Mutations in a nanobody designed against UPF0235 protein MNODULE_06625

The target was UPF0235 protein MNODULE_06625 from Nitrospirota: MESPFRPYKSGALLHLRVTPNASRDSIEGCVMGMLRLKLRAIPAEGTANAACIRYLSKLFSLPKSRLEIVRGEKFREKWIWFKEVDQSVLNQQLDKILQAAE

The starting nanobody, numbered sequentially along its chain, was: EVQLVESGGGLVQPGGSLRLSCTASGMTIDDYNLGWYRQAPGNQRELAATIYDDGSTYYADSVKGRFTISRDKNTVYLQMNSLKPEDTAVYYCHLWYFTDYSRIAEYWGQGTQVTVSS

Predicted complex (target, then binder):
Amino acid sequence: MESPFRPYKSGALLHLRVTPNASRDSIEGCVMGMLRLKLRAIPAEGTANAACIRYLSKLFSLPKSRLEIVRGEKFREKWIWFKEVDQSVLNQQLDKILQAAE
Amino acid sequence: EVQLVESGGGLVQPGGSLRLSCTASGMTIDDYNLGWYRQAPGNQRELAATIYDDGSTYYADSVKGRFTISRDKNTVYLQMNSLKPEDTAVYYCHLWYFTDYSRIAEYWGQGTQVTVSS
Repeated sequence: MESPFRPYKSGALLHLRVTPNASRDSIEGCVMGMLRLKLRAIPAEGTANAACIRYLSKLFSLPKSRLEIVRGEKFREKWIWFKEVDQSVLNQQLDKILQAAE
Repeated sequence: EVQLVESGGGLVQPGGSLRLSCTASGMTIDDYNLGWYRQAPGNQRELAATIYDDGSTYYADSVKGRFTISRDKNTVYLQMNSLKPEDTAVYYCHLWYFTDYSRIAEYWGQGTQVTVSS
């Protein structure tokens, strides 16, 4: 499986596609190196982004301050910087998260 | 069209040094992220070092303290000191940056062989 994480500075960048206004927050898998999420949040500017950061923070057990949207603030396709954490750790966490969701 | 040309590879004894160069044609590289990946036979390509658009650097643990990445104008360099047989690999120059919106442009060199053997 191609990882949606790539190395970036002291951490990694996550390539992400968000579908807002869903019935529940869920992780939908990884396709072609892009992680897909569904979020309950309405697609109002700022609301979906805050929900995205909150959901990822919970999923990866990292403080929200360690997560920053660096591209795609107004688009469904986003790049999120996971600060001060190795890509290898994030890949292992993601594998567990995806297995648990199945 | 951006083209990346690597040079500086070769055969060197353990403990030796090499300096890799990668020149980007067709553009200045000031605003880009530049790195060196390497691939040993039978292994996946792995990141060795990167210099980012803001000047900050990253080194894999396996090369920290021995490799130094730098750039000047349209050329990125990798100074490799205290070379070990484990450093034997094809080294690829990598350039990437965010374009408009959420897209990435990336470019790879053709690779230059580094062999560390007695």

All structures and binding effects described here were computed, and none was measured.

1. Y101N + S102G, in CDR3, was neither favored nor disfavored by the calculation, so the starting sequence remained the working design. The binder's Tyr101 had rested against target Phe75, whereas Asn101 found no lasting partner. Gly102 gave up serine's contacts with target Glu77 but kept the backbone hydrogen bond to target Trp79, which needs no side chain. New packing between binder Ile104 and target Arg6 may have offset the losses.

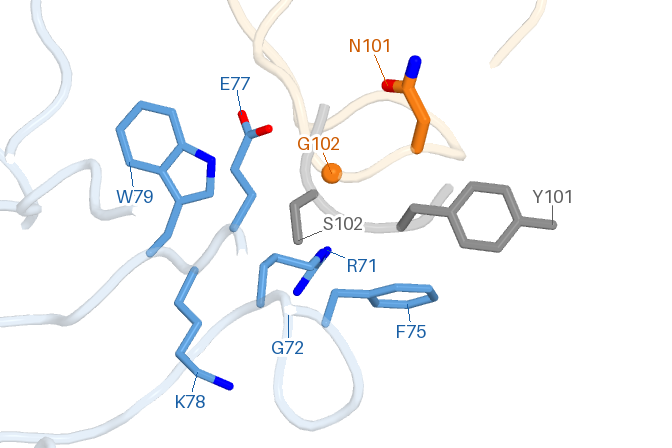
Y101N + S102G near target Phe75, Glu77 and Trp79, with old side chains in gray, new ones in orange and target residues in blue. Dashes in these pictures mark polar contacts in a single prediction; a bond that most other predictions lack is treated as absent in the text.

2. The calculation strongly disfavored F98D + I104F, and the pair was dropped. No reliable bound structure emerged. In CDR3, Phe98 had lain against target Leu13, Val70, Arg71 and Trp79, and Ile104 against the same tryptophan. Burying a carboxylate on this largely nonpolar strand surface would probably be costly, although the bulkier Phe104 may also have interfered.

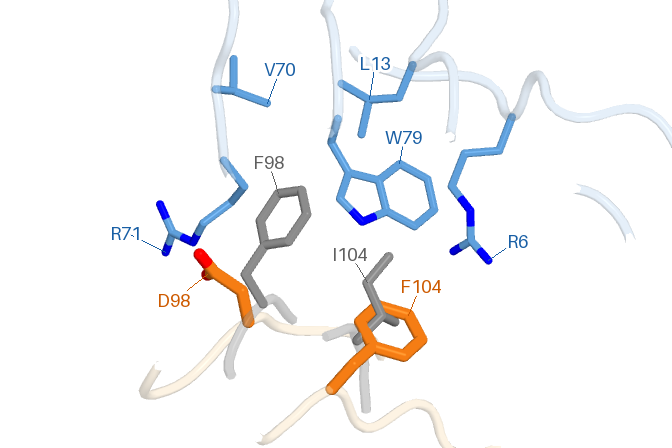
F98D + I104F overlaid on the earlier pose, near target Leu13, Val70, Arg71 and Trp79.

3. Y52H + Y58R + F98H was also strongly disfavored and discarded, its placement on the target uncertain. In CDR2, Tyr52 had packed against target Tyr8 and Lys9 and hydrogen-bonded to the lysine's backbone, while Tyr58 only grazed that lysine. Arg58 may have brought like charges together, and histidine at binder position 98 offered a smaller, more polar ring to the patch around target Leu13.

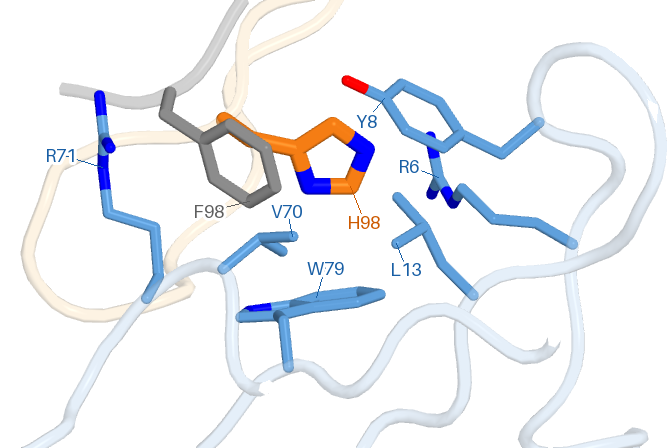
F98H overlaid on the earlier pose, near target Leu13, Val70, Arg71 and Trp79.

4. Y52D + F98K + I104V fared far worse in the calculation than the working design, which was kept. The complex could not be modelled with confidence. The binder had lost the ring lying against target Tyr8, shortened a contact with target Trp79 and replaced Phe98 with a cation near target Arg71. Any of these could have contributed.

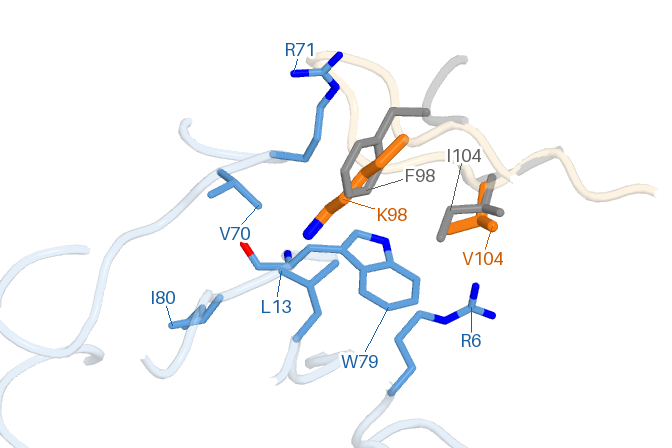
F98K + I104V overlaid on the earlier pose, near target Leu13, Arg71 and Trp79.

5. The calculation weighed heavily against Y52Q + H94T + I104W, which was set aside. Although binder Phe98 remained, no dependable binding mode appeared. Glutamine removed Tyr52's ring from beside target Tyr8 and Lys9, and tryptophan may have been too large for Ile104's place against target Trp79. His94, at the base of CDR3, had made no persistent target contact, so any effect there was probably indirect.

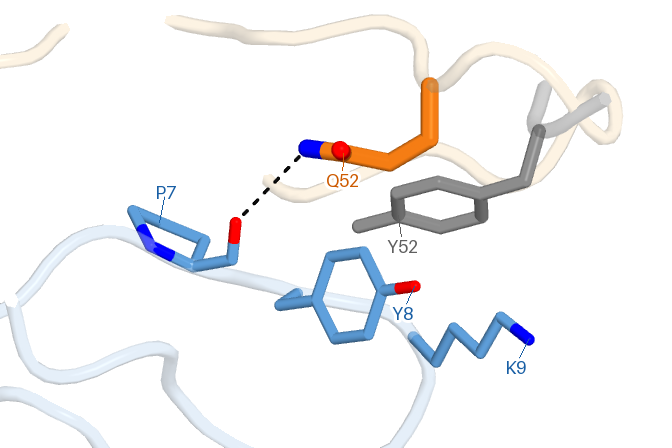
Y52Q beside target Pro7, Tyr8 and Lys9.

6. Y52E + S56R + Y101F was strongly disfavored and went no further. The model gave no trustworthy orientation. Binder Tyr52 had packed against target Lys9 and Ser56 had brushed it, so two new charges in CDR2 may have disturbed that fit, with arginine potentially repelling the lysine. The change at binder position 101 was chemically milder, preserving the ring that had met target Phe75.

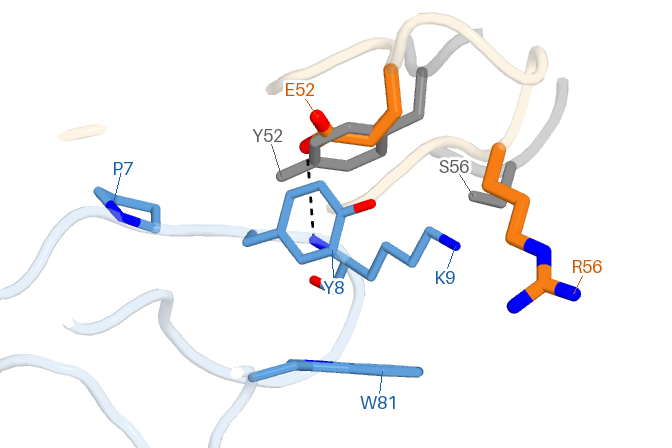
Y52E + S56R near target Tyr8, Lys9 and Trp81.

7. With Y101S + S102G the calculation showed no clear preference, and the working design stood. As in step 1, the binder lost its contacts with target Phe75 and Glu77, retained the backbone bond to Trp79 and gained packing between its Ile104 and target Arg6. The two steps suggested that the original side chains at this CDR3 tip were replaceable.

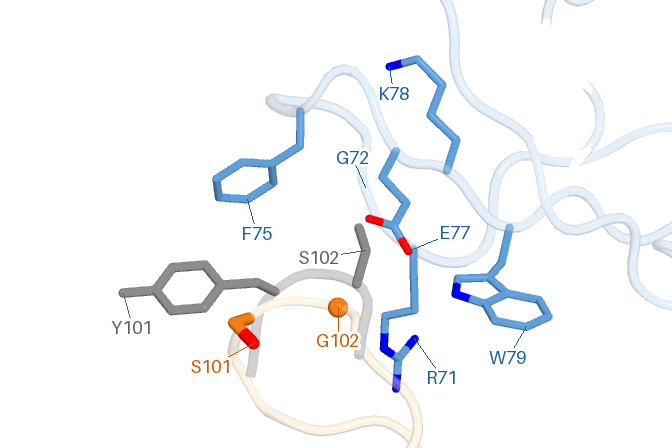
Y101S + S102G near target Phe75, Glu77 and Trp79.

8. F98K + T99S + Y101F, all in CDR3, was strongly disfavored by the calculation and rejected. Its bound position remained unresolved. Binder Thr99 had scarcely reached target Arg71, and Phe101 preserved a ring for target Phe75. The likeliest cause, though not an isolated one, was the exchange of Phe98's broad nonpolar face for a flexible, charged chain.

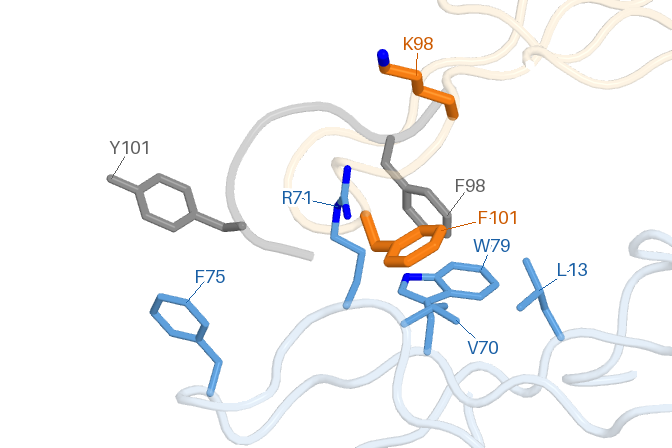
F98K + Y101F overlaid on the earlier pose, near target Leu13, Arg71, Phe75 and Trp79.

9. The calculation favored Y52S + Y58F + S102Y, and this variant became the working design. In CDR2, Ser52 lost tyrosine's contact with target Tyr8 but kept both the packing against Lys9 and the hydrogen bond to its backbone. Binder Asp54 now packed against that lysine too, and Phe58 reached target Asp86. In CDR3, Tyr102 gave up serine's hydrogen bond to target Glu77 but lay across Phe75 and Glu77, preserving the backbone bond to Trp79. This added aromatic contact plausibly helped, although the three mutations were not tested separately.

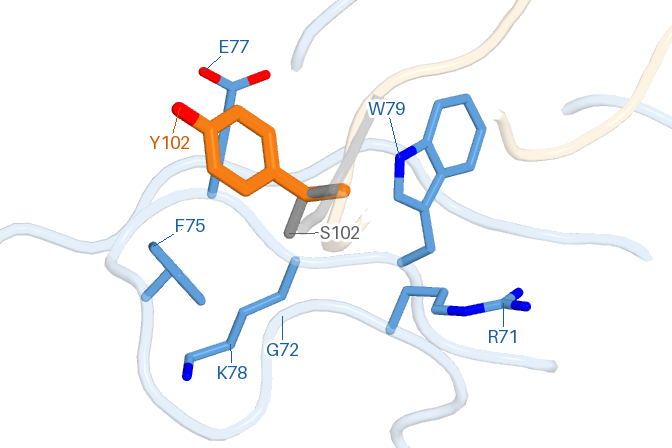
S102Y beside target Phe75, Glu77 and Trp79.

10. D54P + S56P + F98V was strongly disfavored relative to the new working design and was abandoned. No convincing complex formed in the model. Binder Asp54 and Ser56 had both packed against target Lys9, and two prolines could have distorted their CDR2 turn. Valine kept binder position 98 hydrophobic but was probably too short to span target Leu13, Arg71 and Trp79.

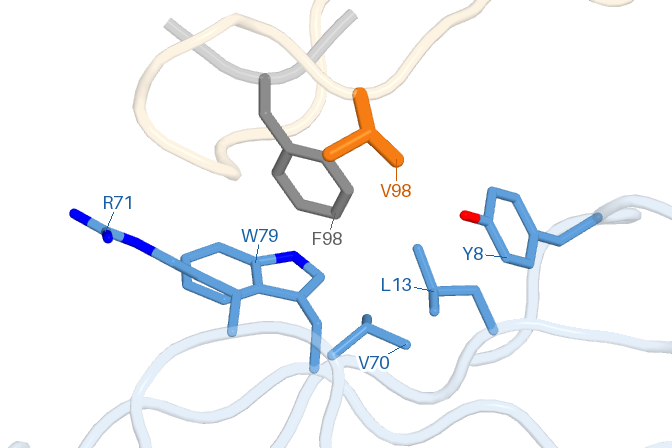
F98V near target Leu13, Val70, Arg71 and Trp79.

11. F58Y + Y102D was disfavored by the calculation and not retained. Binder Tyr58 traded contact with target Asp86 for Pro7 and Gln87, hydrogen-bonding to the latter. Asp102 formed a salt bridge with target Arg71 and still touched Phe75, but lost the packing on Glu77 and the backbone bond to Trp79. Binder Tyr101 also left target Phe75, while Phe98 gained Tyr8. The new polar bonds apparently did not repay the disturbance at the CDR3 tip.

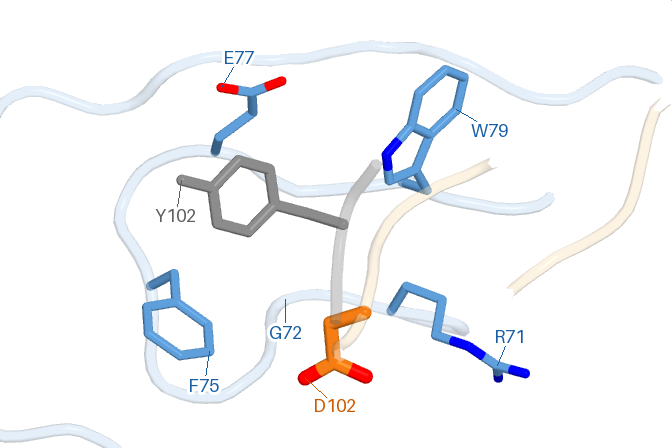
Y102D near target Arg71, Phe75, Glu77 and Trp79.

12. N33D + D53N was favored by the calculation and entered the working design. In CDR1, Asn33 had packed against target Tyr8, whereas Asp33 only skimmed Pro7 and Tyr8. In CDR2, position 53 went from faint contact with target Tyr8 and Lys9 to faint contact with Lys9 alone. The pair moved a negative charge between loops, but the contacts did not explain the gain.

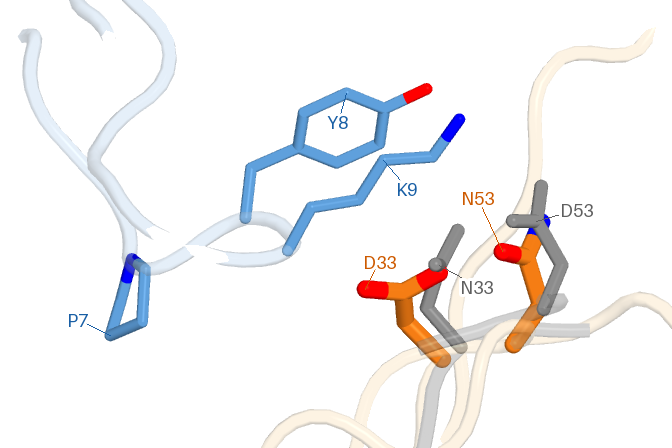
N33D + D53N near target Pro7, Tyr8 and Lys9.

13. The calculation strongly disfavored N53Y + W96K + E106D, leaving the working design unchanged. The variant could not be placed reliably. In CDR3, Trp96 had covered target Arg6, Tyr8 and Leu13, and Glu106 had formed a salt bridge with Arg6. Lysine replaced a large ring with a positive charge near that arginine, and the shorter aspartate may have struggled to reach it. Tyr53 also added bulk near target Lys9.

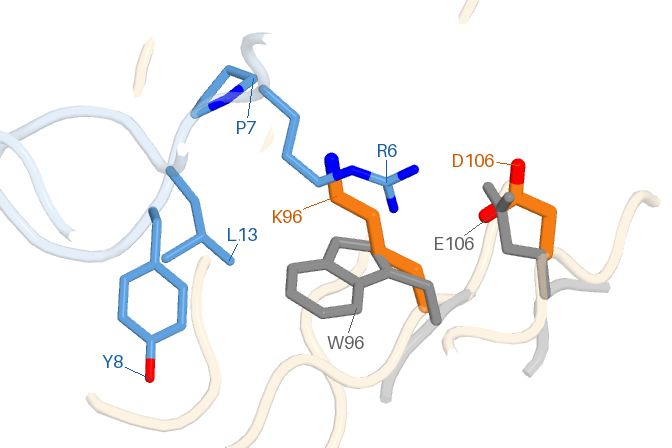
W96K + E106D overlaid on the earlier pose, near target Arg6, Tyr8 and Leu13.

14. F58G + F98E proved strongly disfavored and was not adopted. With no credible bound model, only the earlier contacts offered clues. Glycine removed the binder ring that had lain against target Pro7 and Asp86, and glutamate removed the one on the Leu13 and Trp79 patch. Any attraction to nearby target Arg71 was apparently insufficient to compensate.

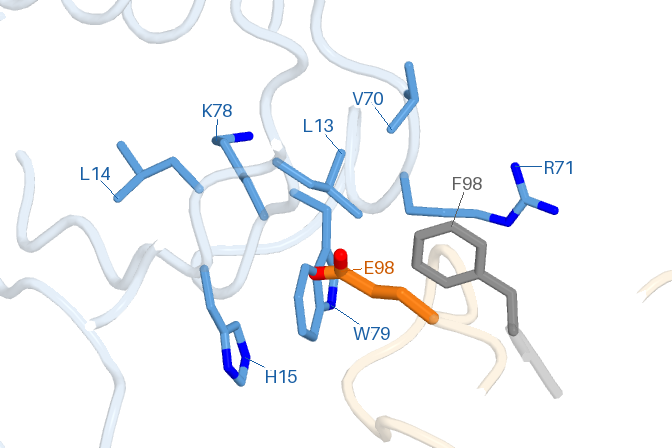
F98E overlaid on the earlier pose, near target Leu13, Val70, Arg71 and Trp79.

15. F58Y + Y101S + Y102D was disfavored, and the working design was again kept. Binder Tyr58 added target Gln87 to its contacts, and Phe98 gained Tyr8. Ser101, however, lost tyrosine's packing on target Phe75 and its backbone bond to Gly72. Asp102 again paired with target Arg71 while losing Phe75, Glu77 and the backbone bond to Trp79. As in step 11, the salt bridge seemed a poor exchange for a closely seated loop.

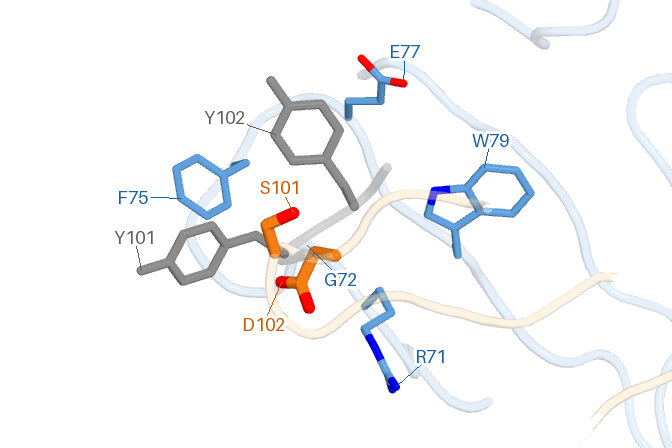
Y101S + Y102D near target Arg71, Gly72, Phe75 and Trp79.

16. The calculation favored D33H + N53D + Y101S, which was carried into the working design. Binder His33 packed against target Tyr8, which aspartate had only grazed, and the restored Asp53 formed a salt bridge with target Lys9. Ser101 retained the backbone bond to target Gly72 and the contact with Phe75, unlike in step 15, perhaps because neighboring Tyr102 now steadied the loop. Binder Phe98 also reached target Tyr8, and the backbone of Asp100 bonded to target Arg71. No single mutation could be credited.

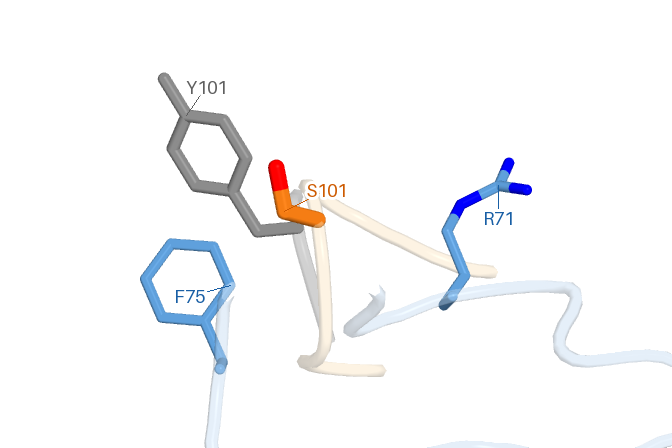
Y101S beside target Arg71 and Phe75.

17. S56P + F98D + S101G was strongly disfavored by the calculation and was discarded. No well-defined complex resulted. Aspartate replaced the binder ring that now contacted target Tyr8, Leu13, Val70, Arg71 and Trp79. Proline may also have strained CDR2 beside target Lys9, and glycine may have loosened CDR3 at target Gly72 and Phe75.

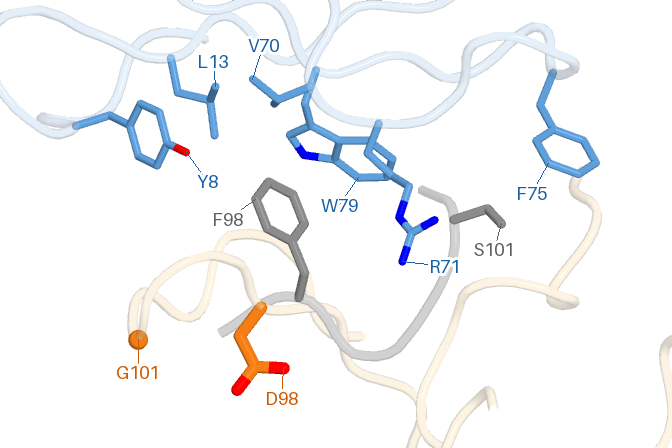
F98D + S101G overlaid on the earlier pose, near target Leu13, Arg71, Phe75 and Trp79.

18. The calculation disfavored S52Q + D54E + Y102S, so it was not kept. The longer CDR2 side chains maintained their contacts with target Lys9, and binder Gln52 added Tyr8. Ser102 kept the backbone bond to target Trp79 but no longer covered Phe75 or Glu77. That lost packing was the most visible explanation, though the CDR2 mutations may have shared the cost.

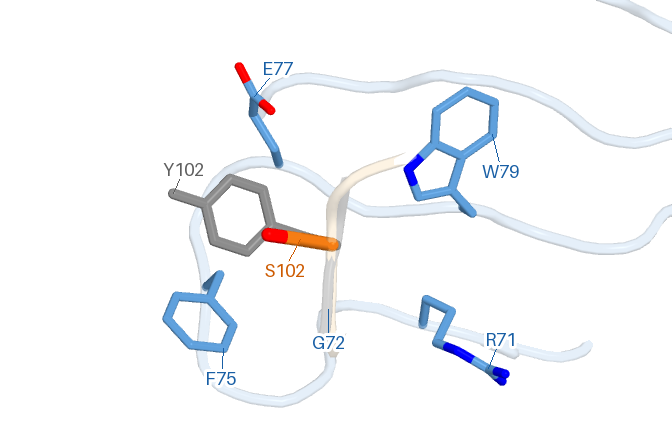
Y102S near target Phe75, Glu77 and Trp79.

19. S56L + F98L + D100N was strongly disfavored and left out of the working design. Its binding mode was uncertain. Leucine enlarged binder position 56 beside target Lys9, and Asn100 removed a negative charge from a residue whose backbone had bonded to target Arg71. Leu98, although hydrophobic, lacked the flat ring that had stretched across target Tyr8, Leu13 and Trp79, suggesting that shape mattered as well as polarity.

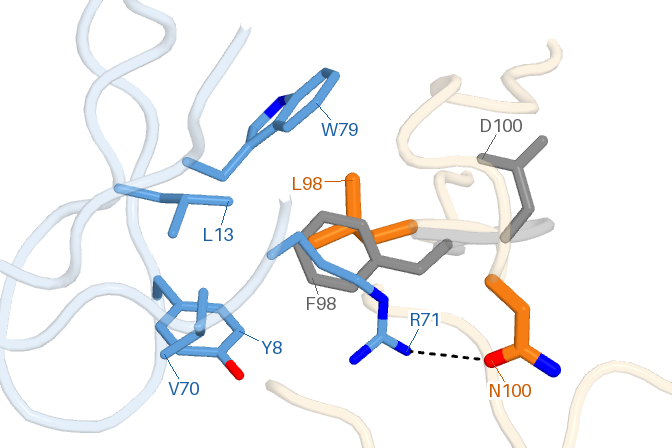
F98L + D100N overlaid on the earlier pose, near target Tyr8, Leu13, Arg71 and Trp79.

The best design was the one from step 16. It carried N33H + Y52S + Y58F + Y101S + S102Y relative to the start, was strongly favored over it by the calculation and had a confidently predicted interface.

Its sequence was: EVQLVESGGGLVQPGGSLRLSCTASGMTIDDYHLGWYRQAPGNQRELAATISDDGSTFYADSVKGRFTISRDKNTVYLQMNSLKPEDTAVYYCHLWYFTDSYRIAEYWGQGTQVTVSS

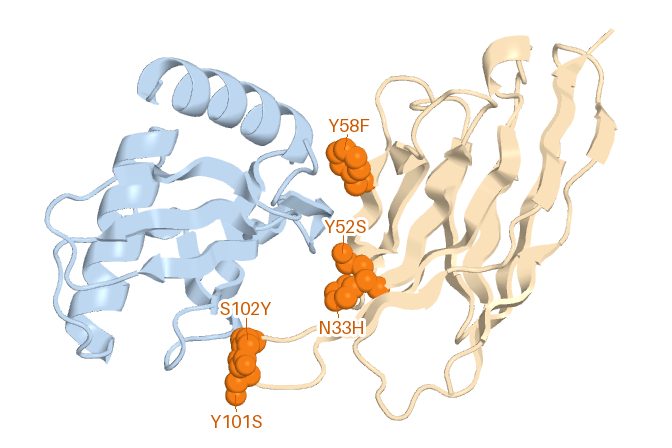
The whole final complex, with the target in pale blue, the binder in pale orange and the side chains that differ from the start as orange spheres.

For this target, the predictions favored an aromatic core in CDR3. Binder Phe98 covered target Tyr8, Leu13, Val70, Arg71 and Trp79, supported by Trp96 on Arg6, Tyr8 and Leu13 and by Ile104 on Trp79. Binder Glu106 supplied a salt bridge to target Arg6. At the loop tip, the favored designs placed Tyr102 across target Phe75 and Glu77, and a small serine sufficed at position 101. In the best design, the backbones of binder residues 100, 101 and 102 bonded to target Arg71, Gly72 and Trp79, respectively.

Around target Lys9, the predictions favored short polar or acidic binder side chains: Ser52, Asp53, Asp54 and Ser56. Binder His33 provided a ring for target Tyr8, while Leu47, Thr50 and Phe58 met target Pro7, with Phe58 extending to Asp86 and Gln87.

The predictions argued most consistently against replacing binder Phe98: every charged, polar or aliphatic substitute was strongly disfavored, though always alongside other mutations. With the same caveat, they discouraged lysine at binder position 96, prolines in the CDR2 turn, and giving up Tyr102 for a salt bridge to target Arg71.